The target is a bacterial protein annotated as DNA polymerase subunit beta, possibly a single domain of it, and the binder is a nanobody.

Target sequence: MSRTFRDLSEEEIKKYREALVKREKERKKAVERRFHKAWDLVRKMSKILHEKYHAKEVIVFGSMIDLSCFNEWSDIDIAIVGIPDDLYFKAVAEILSMSEDFDIDIVDVESCSESLKKVIMEKGIRI

Starting nanobody: QVQLVESGGGLVQPGRSLRLSCAASGYTFRIVIMAWYRQAPGKQRELVASIIIDGIANYADSVKGRFTISRDNGKNTVYLQMNSLKPEDTAVYYCNVNFSDYWGQGTQVTVSS

This is the structural model for those sequences.
């Protein structure tokens, strides 16, 4: 900023504060809409994974489990249990094709690290 | 074990209102989103409305402007206010948590003259 606060009138400071509050309110609304969009998308993904690809479990983890941890850059993090090996790549390809707005991180629980598996199984939300 | 108990259904004339409620209990997981689905005879269960913890809601096109989903503060209870009911709203209504595969018995809504 090329101008210091010491040069602002009380009216200018009030307008500046009101603009900041409005911008933050709109940012929070946009994050909430993105969060809801992410959940609606994983609902659709889970239906496909269960019904077409025979997944035994689909688990949401990461920042999607808590709105307070979610932001405009947050990924969709899902973990999968029990898709037959010969269908797994096709399933991942179809799921990745369903979104242009989110990075999607897909984890096969049966082949991930023990530390990640523990987090998924303890904190994850089954859908 | 997770229990979902729906209530508030009934038989009403077209144009009238009903308020459904659902209480969730016995869960060991965080509830992030709550939803109402409905299933008419011979049809698949369909999403009607959903709401995140902080109160943003989405609706199926067929119910927008007529139905309102809400939550009770401090309780895992979800409501569906159904106004201007139509015969095509006739269904068993189910609540849902986290878009999971946990289902209650549902509550019957019948809209008939």

The site is largely helical, taking in the target's Glu32, Arg33, Phe35, His36, Trp39, Asp40, Arg43, Ile65 and Leu67, with Asp66, Ile125, Arg126 and Ile127 in loops. Residues are numbered sequentially along each chain, not by an antibody scheme. All structures and outcomes here are computed predictions, not measurements. Every swap is in the binder, and each variant is compared with the parent sequence, meaning the best design so far.

What happens with V32I in CDR1 and G55D in CDR2?

Prediction: binding is stronger, and both swaps enter the parent sequence. Ile32 touches the same target residues as valine did: Phe35, Trp39, Ile65 and Ile125. Gly55 had no steady partner, whereas Asp55 forms a salt bridge with the target's Lys29. The binder's Ile53 and Ile56 also gain contacts, with target Glu32 and His36 respectively. The new charge pair may help, but neither swap is tested alone.

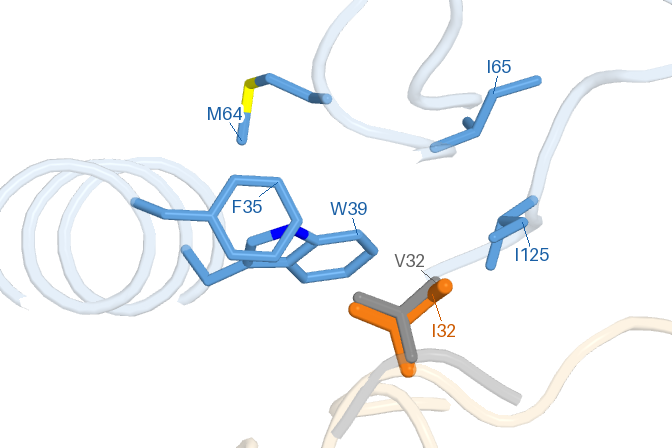
V32I beside Phe35, Trp39, Ile65 and Ile125, with the old side chain gray, the new one orange and the target's residues blue. Dashes in these pictures mark polar contacts in a single prediction; only those that persist from model to model count as bonds in the text.

And if I32V restores the valine, alongside D54S in CDR2?

Prediction: this variant comes out ahead and becomes the parent sequence. Position 32 keeps its hydrophobic neighbors. Asp54 made no lasting contact, but Ser54 lies against the target's Glu32 and hydrogen-bonds to it, plausibly because a neutral hydroxyl suits a carboxylate better than another negative charge does. The binder's Ile52 now reaches that glutamate, while Ile53 leaves it. Asp55 stays in the sequence but loses its salt bridge.

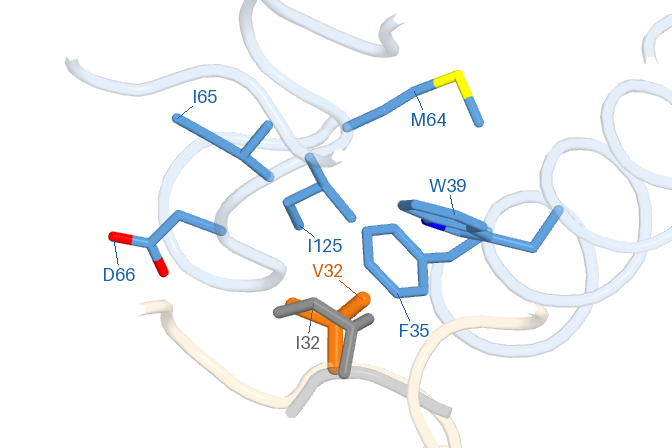
I32V among the target's Phe35, Trp39, Ile65 and Ile125.

How do S50I and I56L, both in CDR2, fare together?

Prediction: binding is much weaker. The nanobody adopts a different pose. Ser50 hydrogen-bonded to the target's His36, which isoleucine's side chain cannot do, and Ile50 rests on target Trp39 instead. Leu56 still touches the target's Glu32 and His36, but lacks Ile56's contact with Arg33 and its backbone hydrogen bond to His36. Those two lost bonds may have helped set the orientation.

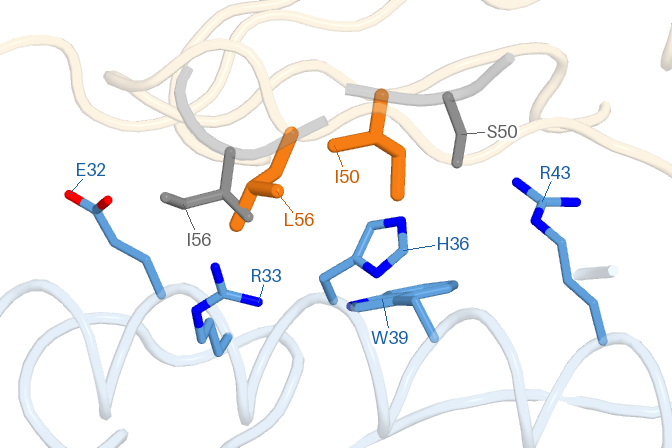
I56L and S50I with the target's Glu32, Arg33, His36 and Trp39.

What about R30L in CDR1 with S54D?

Prediction: the pair falls far behind. Arg30 formed a salt bridge with the target's Asp66, and Ser54 a hydrogen bond with its Glu32. In a changed pose, Leu30 meets target His36 and Asp54 pairs with target Arg43. A new salt bridge evidently need not make up for the arrangement it replaces.

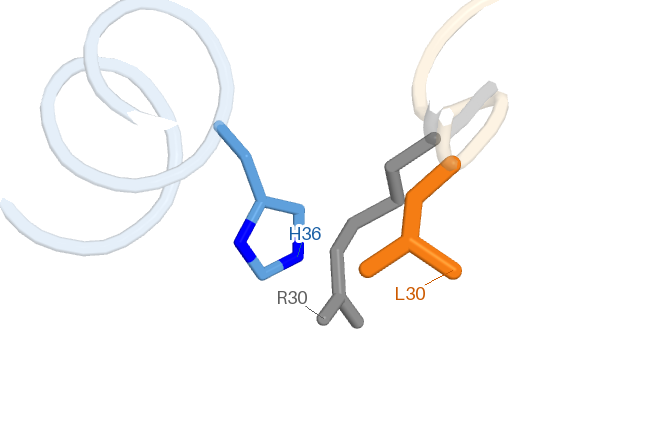
R30L near the target's His36, with the old binder laid onto the new pose.

Next, what do A57L and N58Q do in CDR2?

Prediction: binding is far weaker. In the parent sequence, Ala57 only grazes the target's His36 and Asn58 leans against it. Both replacements are larger and might crowd the histidine, but the variant has no reliable pose in which to check this.

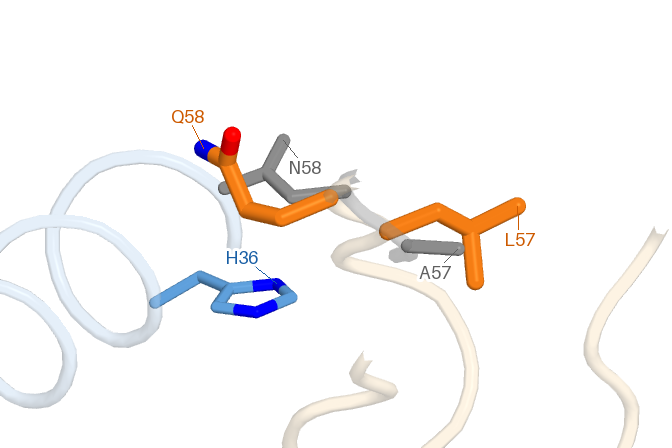
N58Q and A57L near the target's His36, with the variant laid onto the earlier design's pose.

How does the single CDR3 swap N98Y turn out?

Prediction: it comes out well behind. Asn98 sits against the target's Ile125, whereas the tyrosine variant cannot be placed with confidence. An aromatic ring might seem a natural partner for isoleucine, but there may be too little room for one here.

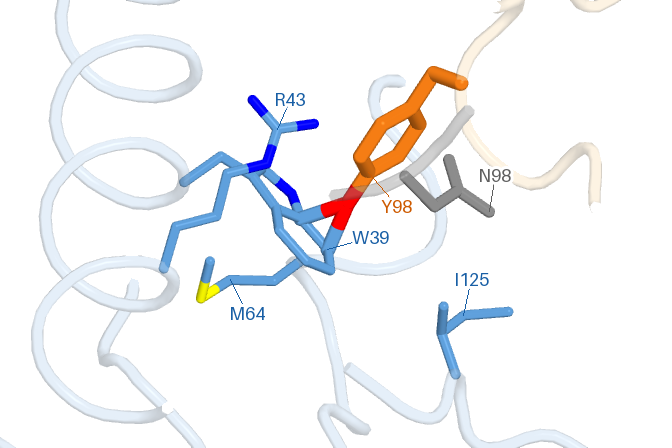
N98Y with the target's Trp39, Arg43, Met64 and Ile125.

What follows from pairing S50I with F99L in CDR3?

Prediction: binding weakens sharply, and no dependable pose emerges. The variant gives up the hydroxyl that bonded to the target's His36, and the ring that lay against its Trp39 and Arg43. Phenylalanine offers a flat face to both an indole and a guanidinium group, which leucine cannot. Either loss could matter.

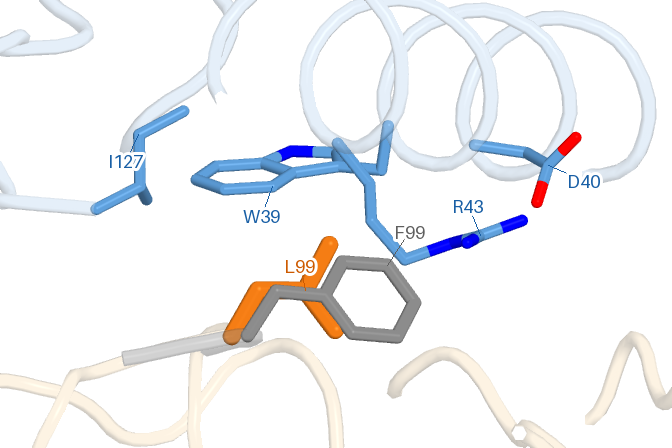
F99L by the target's Trp39 and Arg43, with the variant laid onto the earlier design's pose.

Where do I33Y in CDR1 and I53L in CDR2 lead?

Prediction: the variant lands far behind. The binder's Ile33 contacted the target's Trp39, and Ile53 its Leu67, but the variant's placement is too uncertain to assign new contacts. Tyrosine adds bulk and leucine moves a branch point, so either might spoil a close hydrophobic fit.

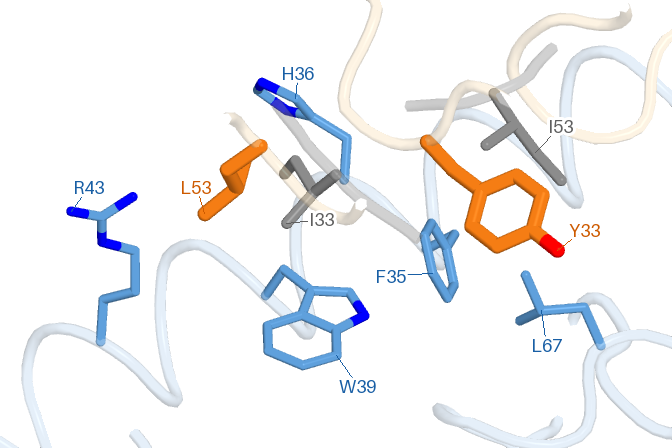
I33Y and I53L with the target's Phe35, Trp39 and Leu67.

What is the effect of R30N together with I52D in CDR2?

Prediction: binding is much weaker, with no trustworthy pose. Asparagine lacks the charge and reach that Arg30 offered the target's Asp66. Ile52 nestled among the target's Glu32, Phe35 and His36, where aspartate would put a negative charge beside an acid and an aromatic ring. Both swaps are plausible causes.

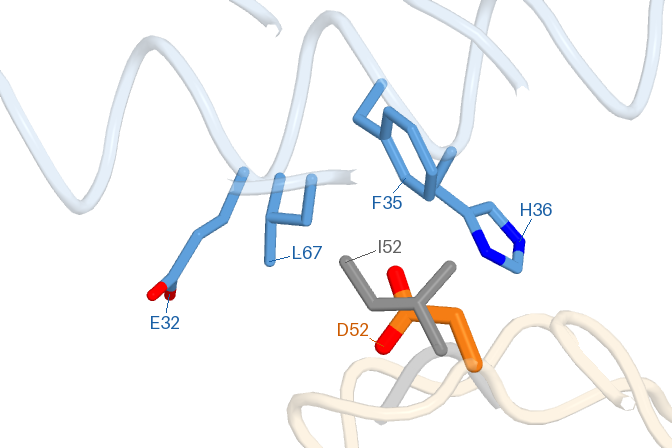
I52D beside the target's Glu32, Phe35 and His36.

And I52V on its own?

Prediction: it comes out behind. Valine keeps the contacts with the target's Phe35 and His36 but, one carbon smaller, no longer reaches Glu32. The binder's Ser54 also loses its hydrogen bond to that glutamate. Isoleucine therefore seems both to fill this space and to support a neighboring interaction.

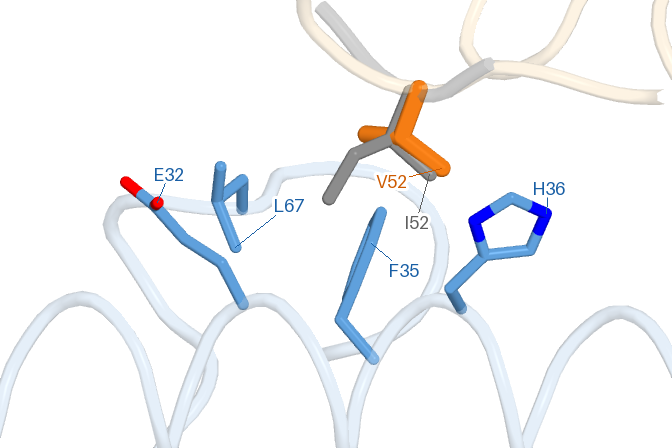
I52V with the target's Glu32, Phe35 and His36.

What if R30N is combined with I56P?

Prediction: binding is far weaker. Asn30 hydrogen-bonds to the backbone of the target's Ile65, in place of arginine's salt bridge to Asp66. Pro56 retains only the contact with target Arg33, and the backbone hydrogen bond to His36 disappears, consistent with proline's lack of an amide hydrogen and its rigidity. Ser54 also stops resting against target Glu32. The cost cannot be divided between the swaps.

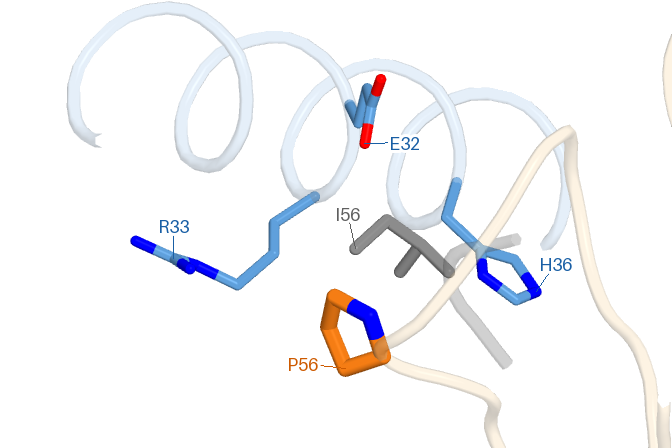
I56P next to the target's Glu32, Arg33 and His36.

How does I56R do in company with F99L?

Prediction: this variant trails by a wide margin. Arg56 keeps the backbone hydrogen bond to the target's His36, but brings a positive charge close to its Arg33, a likely source of repulsion. Leu99 touches the target's Val42 and Ile127 as well as Trp39 and Arg43, and the binder's Tyr37 gains a hydrogen bond to Arg43. These additions do not offset whatever is lost.

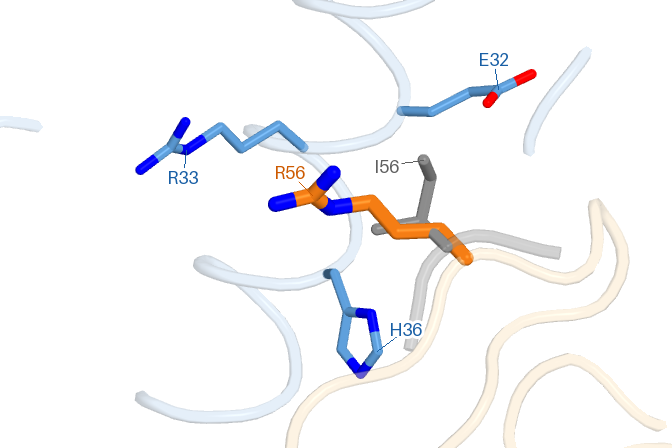
I56R by the target's Glu32, Arg33 and His36.

What comes of S50P with F99Y?

Prediction: binding drops steeply. Pro50 touches the target's His36 but lacks serine's hydrogen bond to it, and may strain the binder's backbone. Tyr99 meets the target's Trp39 and Arg43 just as phenylalanine did. The contacts point toward position 50, though a cost from tyrosine's hydroxyl is not excluded.

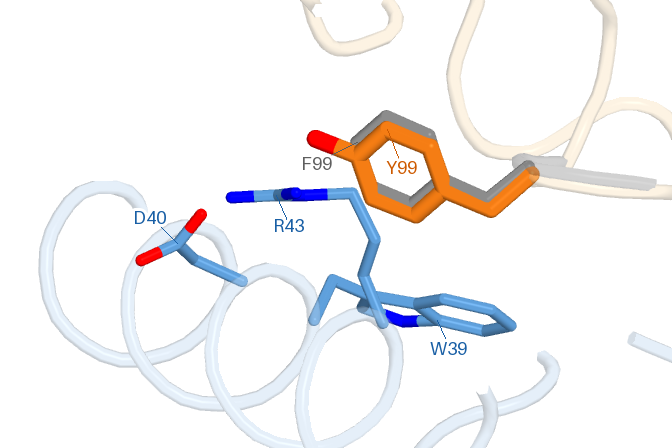
F99Y with the target's Trp39, Asp40 and Arg43.

What does F99L do alone?

Prediction: binding is weaker. Leucine again touches the target's Trp39, Val42, Arg43 and Ile127, and the binder's Tyr37 again bonds to Arg43. Aromatic packing appears to be worth more here than a wider spread of contacts. The loss is smaller than when S50I or I56R accompanied this swap, suggesting that each of those carries its own cost.

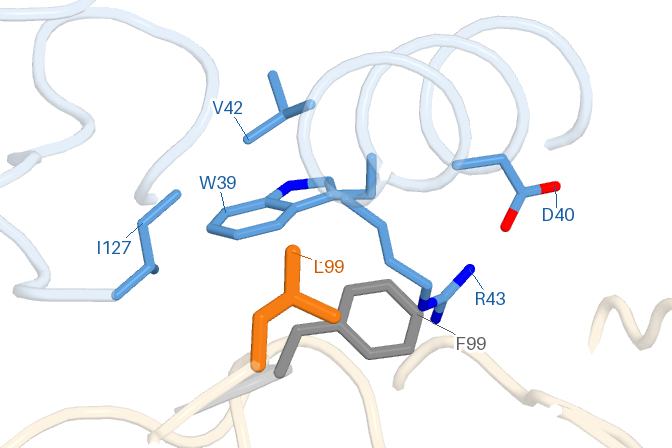
F99L among the target's Trp39, Val42, Arg43 and Ile127.

How about I56D by itself?

Prediction: it comes out ahead, and joins the parent sequence. Asp56 keeps the contact with the target's Arg33 and the backbone hydrogen bond to His36. It trades isoleucine's packing against Glu32 and His36 for a further hydrogen bond to the histidine, while the binder's Val32 slips away from target Phe35. The added bond probably helps, and negative charge may suit the neighborhood of Arg33, although no salt bridge is seen.

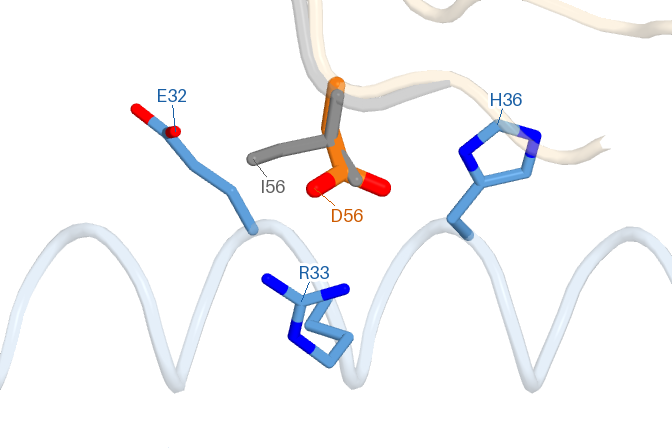
I56D alongside the target's Glu32, Arg33 and His36.

What happens when S54D and D56S exchange those two side chains?

Prediction: the variant falls behind. Asp54 has no steady partner, giving up serine's hydrogen bond to the target's Glu32. Ser56 preserves the hydrogen bonds to target His36 but loses touch with Arg33. The binder's Ile53 leaves target Leu67, while Val32 regains target Phe35. The composition is unchanged, so what seems to count is where the acid sits.

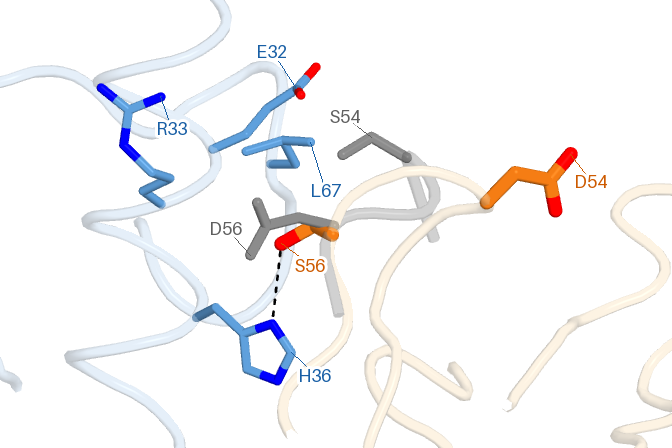
D56S and S54D with the target's Glu32, Arg33, His36 and Leu67.

How do I33F and F99R fare?

Prediction: binding is much weaker. Both original residues lay against the target's Trp39, and in the variant's different pose neither replacement does. Phe33 finds no lasting contact. Arg99 forms a salt bridge with the target's Asp105, bonds backbone to backbone with its Ser113 and touches its Leu116. In the original pose, arginine would have faced the like-charged target Arg43, which may contribute to the move.

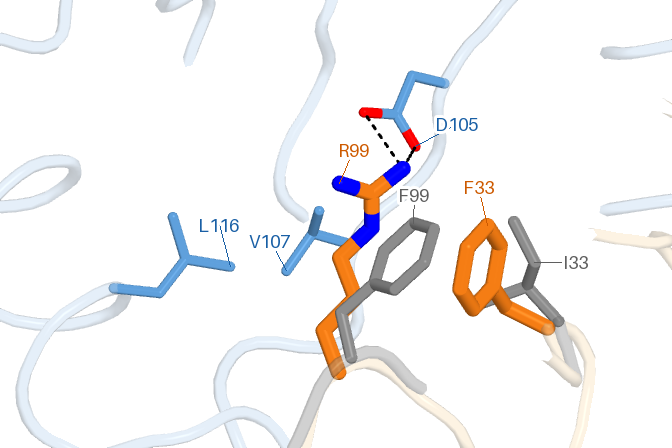
F99R and I33F with the target's Asp105, Val107 and Leu116, the old binder laid onto the new pose.

And what does N58K do?

Prediction: binding is about the same, and the parent sequence is retained. Lys58 keeps asparagine's contact with the target's His36 and also reaches its Asp40, without forming a salt bridge. The binder's Val32 touches target Phe35 again. These extra contacts bring no clear gain, but the position seems to tolerate a long, flexible side chain.

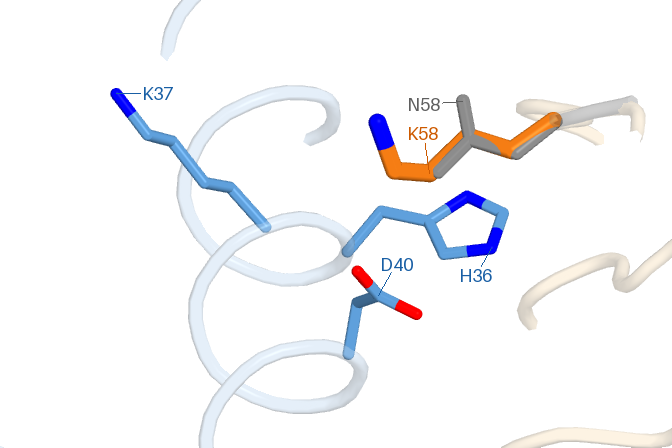
N58K near the target's His36, Lys37 and Asp40.

The best design overall carries D54S, G55D and I56D, all in CDR2. Its predicted binding is far stronger than that of the starting nanobody, and its interface is modelled with confidence.

Final sequence: QVQLVESGGGLVQPGRSLRLSCAASGYTFRIVIMAWYRQAPGKQRELVASIIISDDANYADSVKGRFTISRDNGKNTVYLQMNSLKPEDTAVYYCNVNFSDYWGQGTQVTVSS

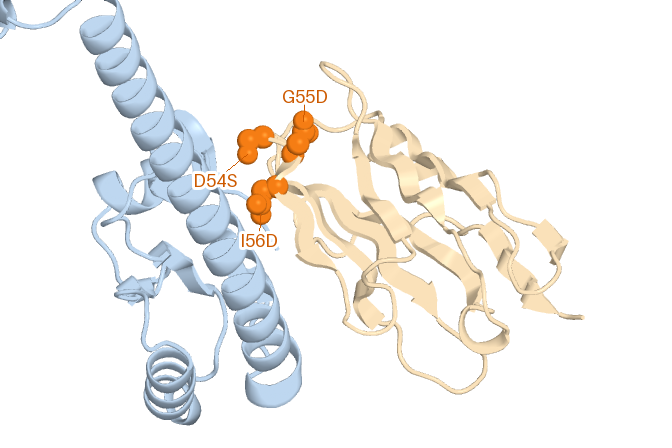
The final complex, with the target pale blue, the binder pale orange and the side chains that differ from the start as orange spheres.

The predictions favor a binder that surrounds the target's His36 with polar partners and covers its Trp39 with hydrophobic ones. At His36, that means hydrogen bonds from the binder's Ser50 and Asp56, with asparagine or lysine at 58. Ile52 fills the space by the target's Glu32, Phe35 and His36, and a neutral Ser54 bonds to Glu32. Over Trp39, the predictions favor valine or isoleucine at binder position 32, isoleucine at 33 and phenylalanine at 99. Arg30 pairs with the target's Asp66, Ile53 meets its Leu67, and a compact Asn98 meets its Ile125. Framework Leu47 touches target Arg43, while Asp55 ends without a steady contact.

The clearest things to avoid are tyrosine at 98, valine at 52 and leucine at 99, each of which weakens predicted binding on its own. Paired swaps also argue, less directly, against removing Arg30 or Ser50, an aromatic ring at 33, aspartate at 52 or 54, and arginine or proline at 56. Against this target, the predictions favor well-placed hydrogen bonds and a close fit over simply adding contacts.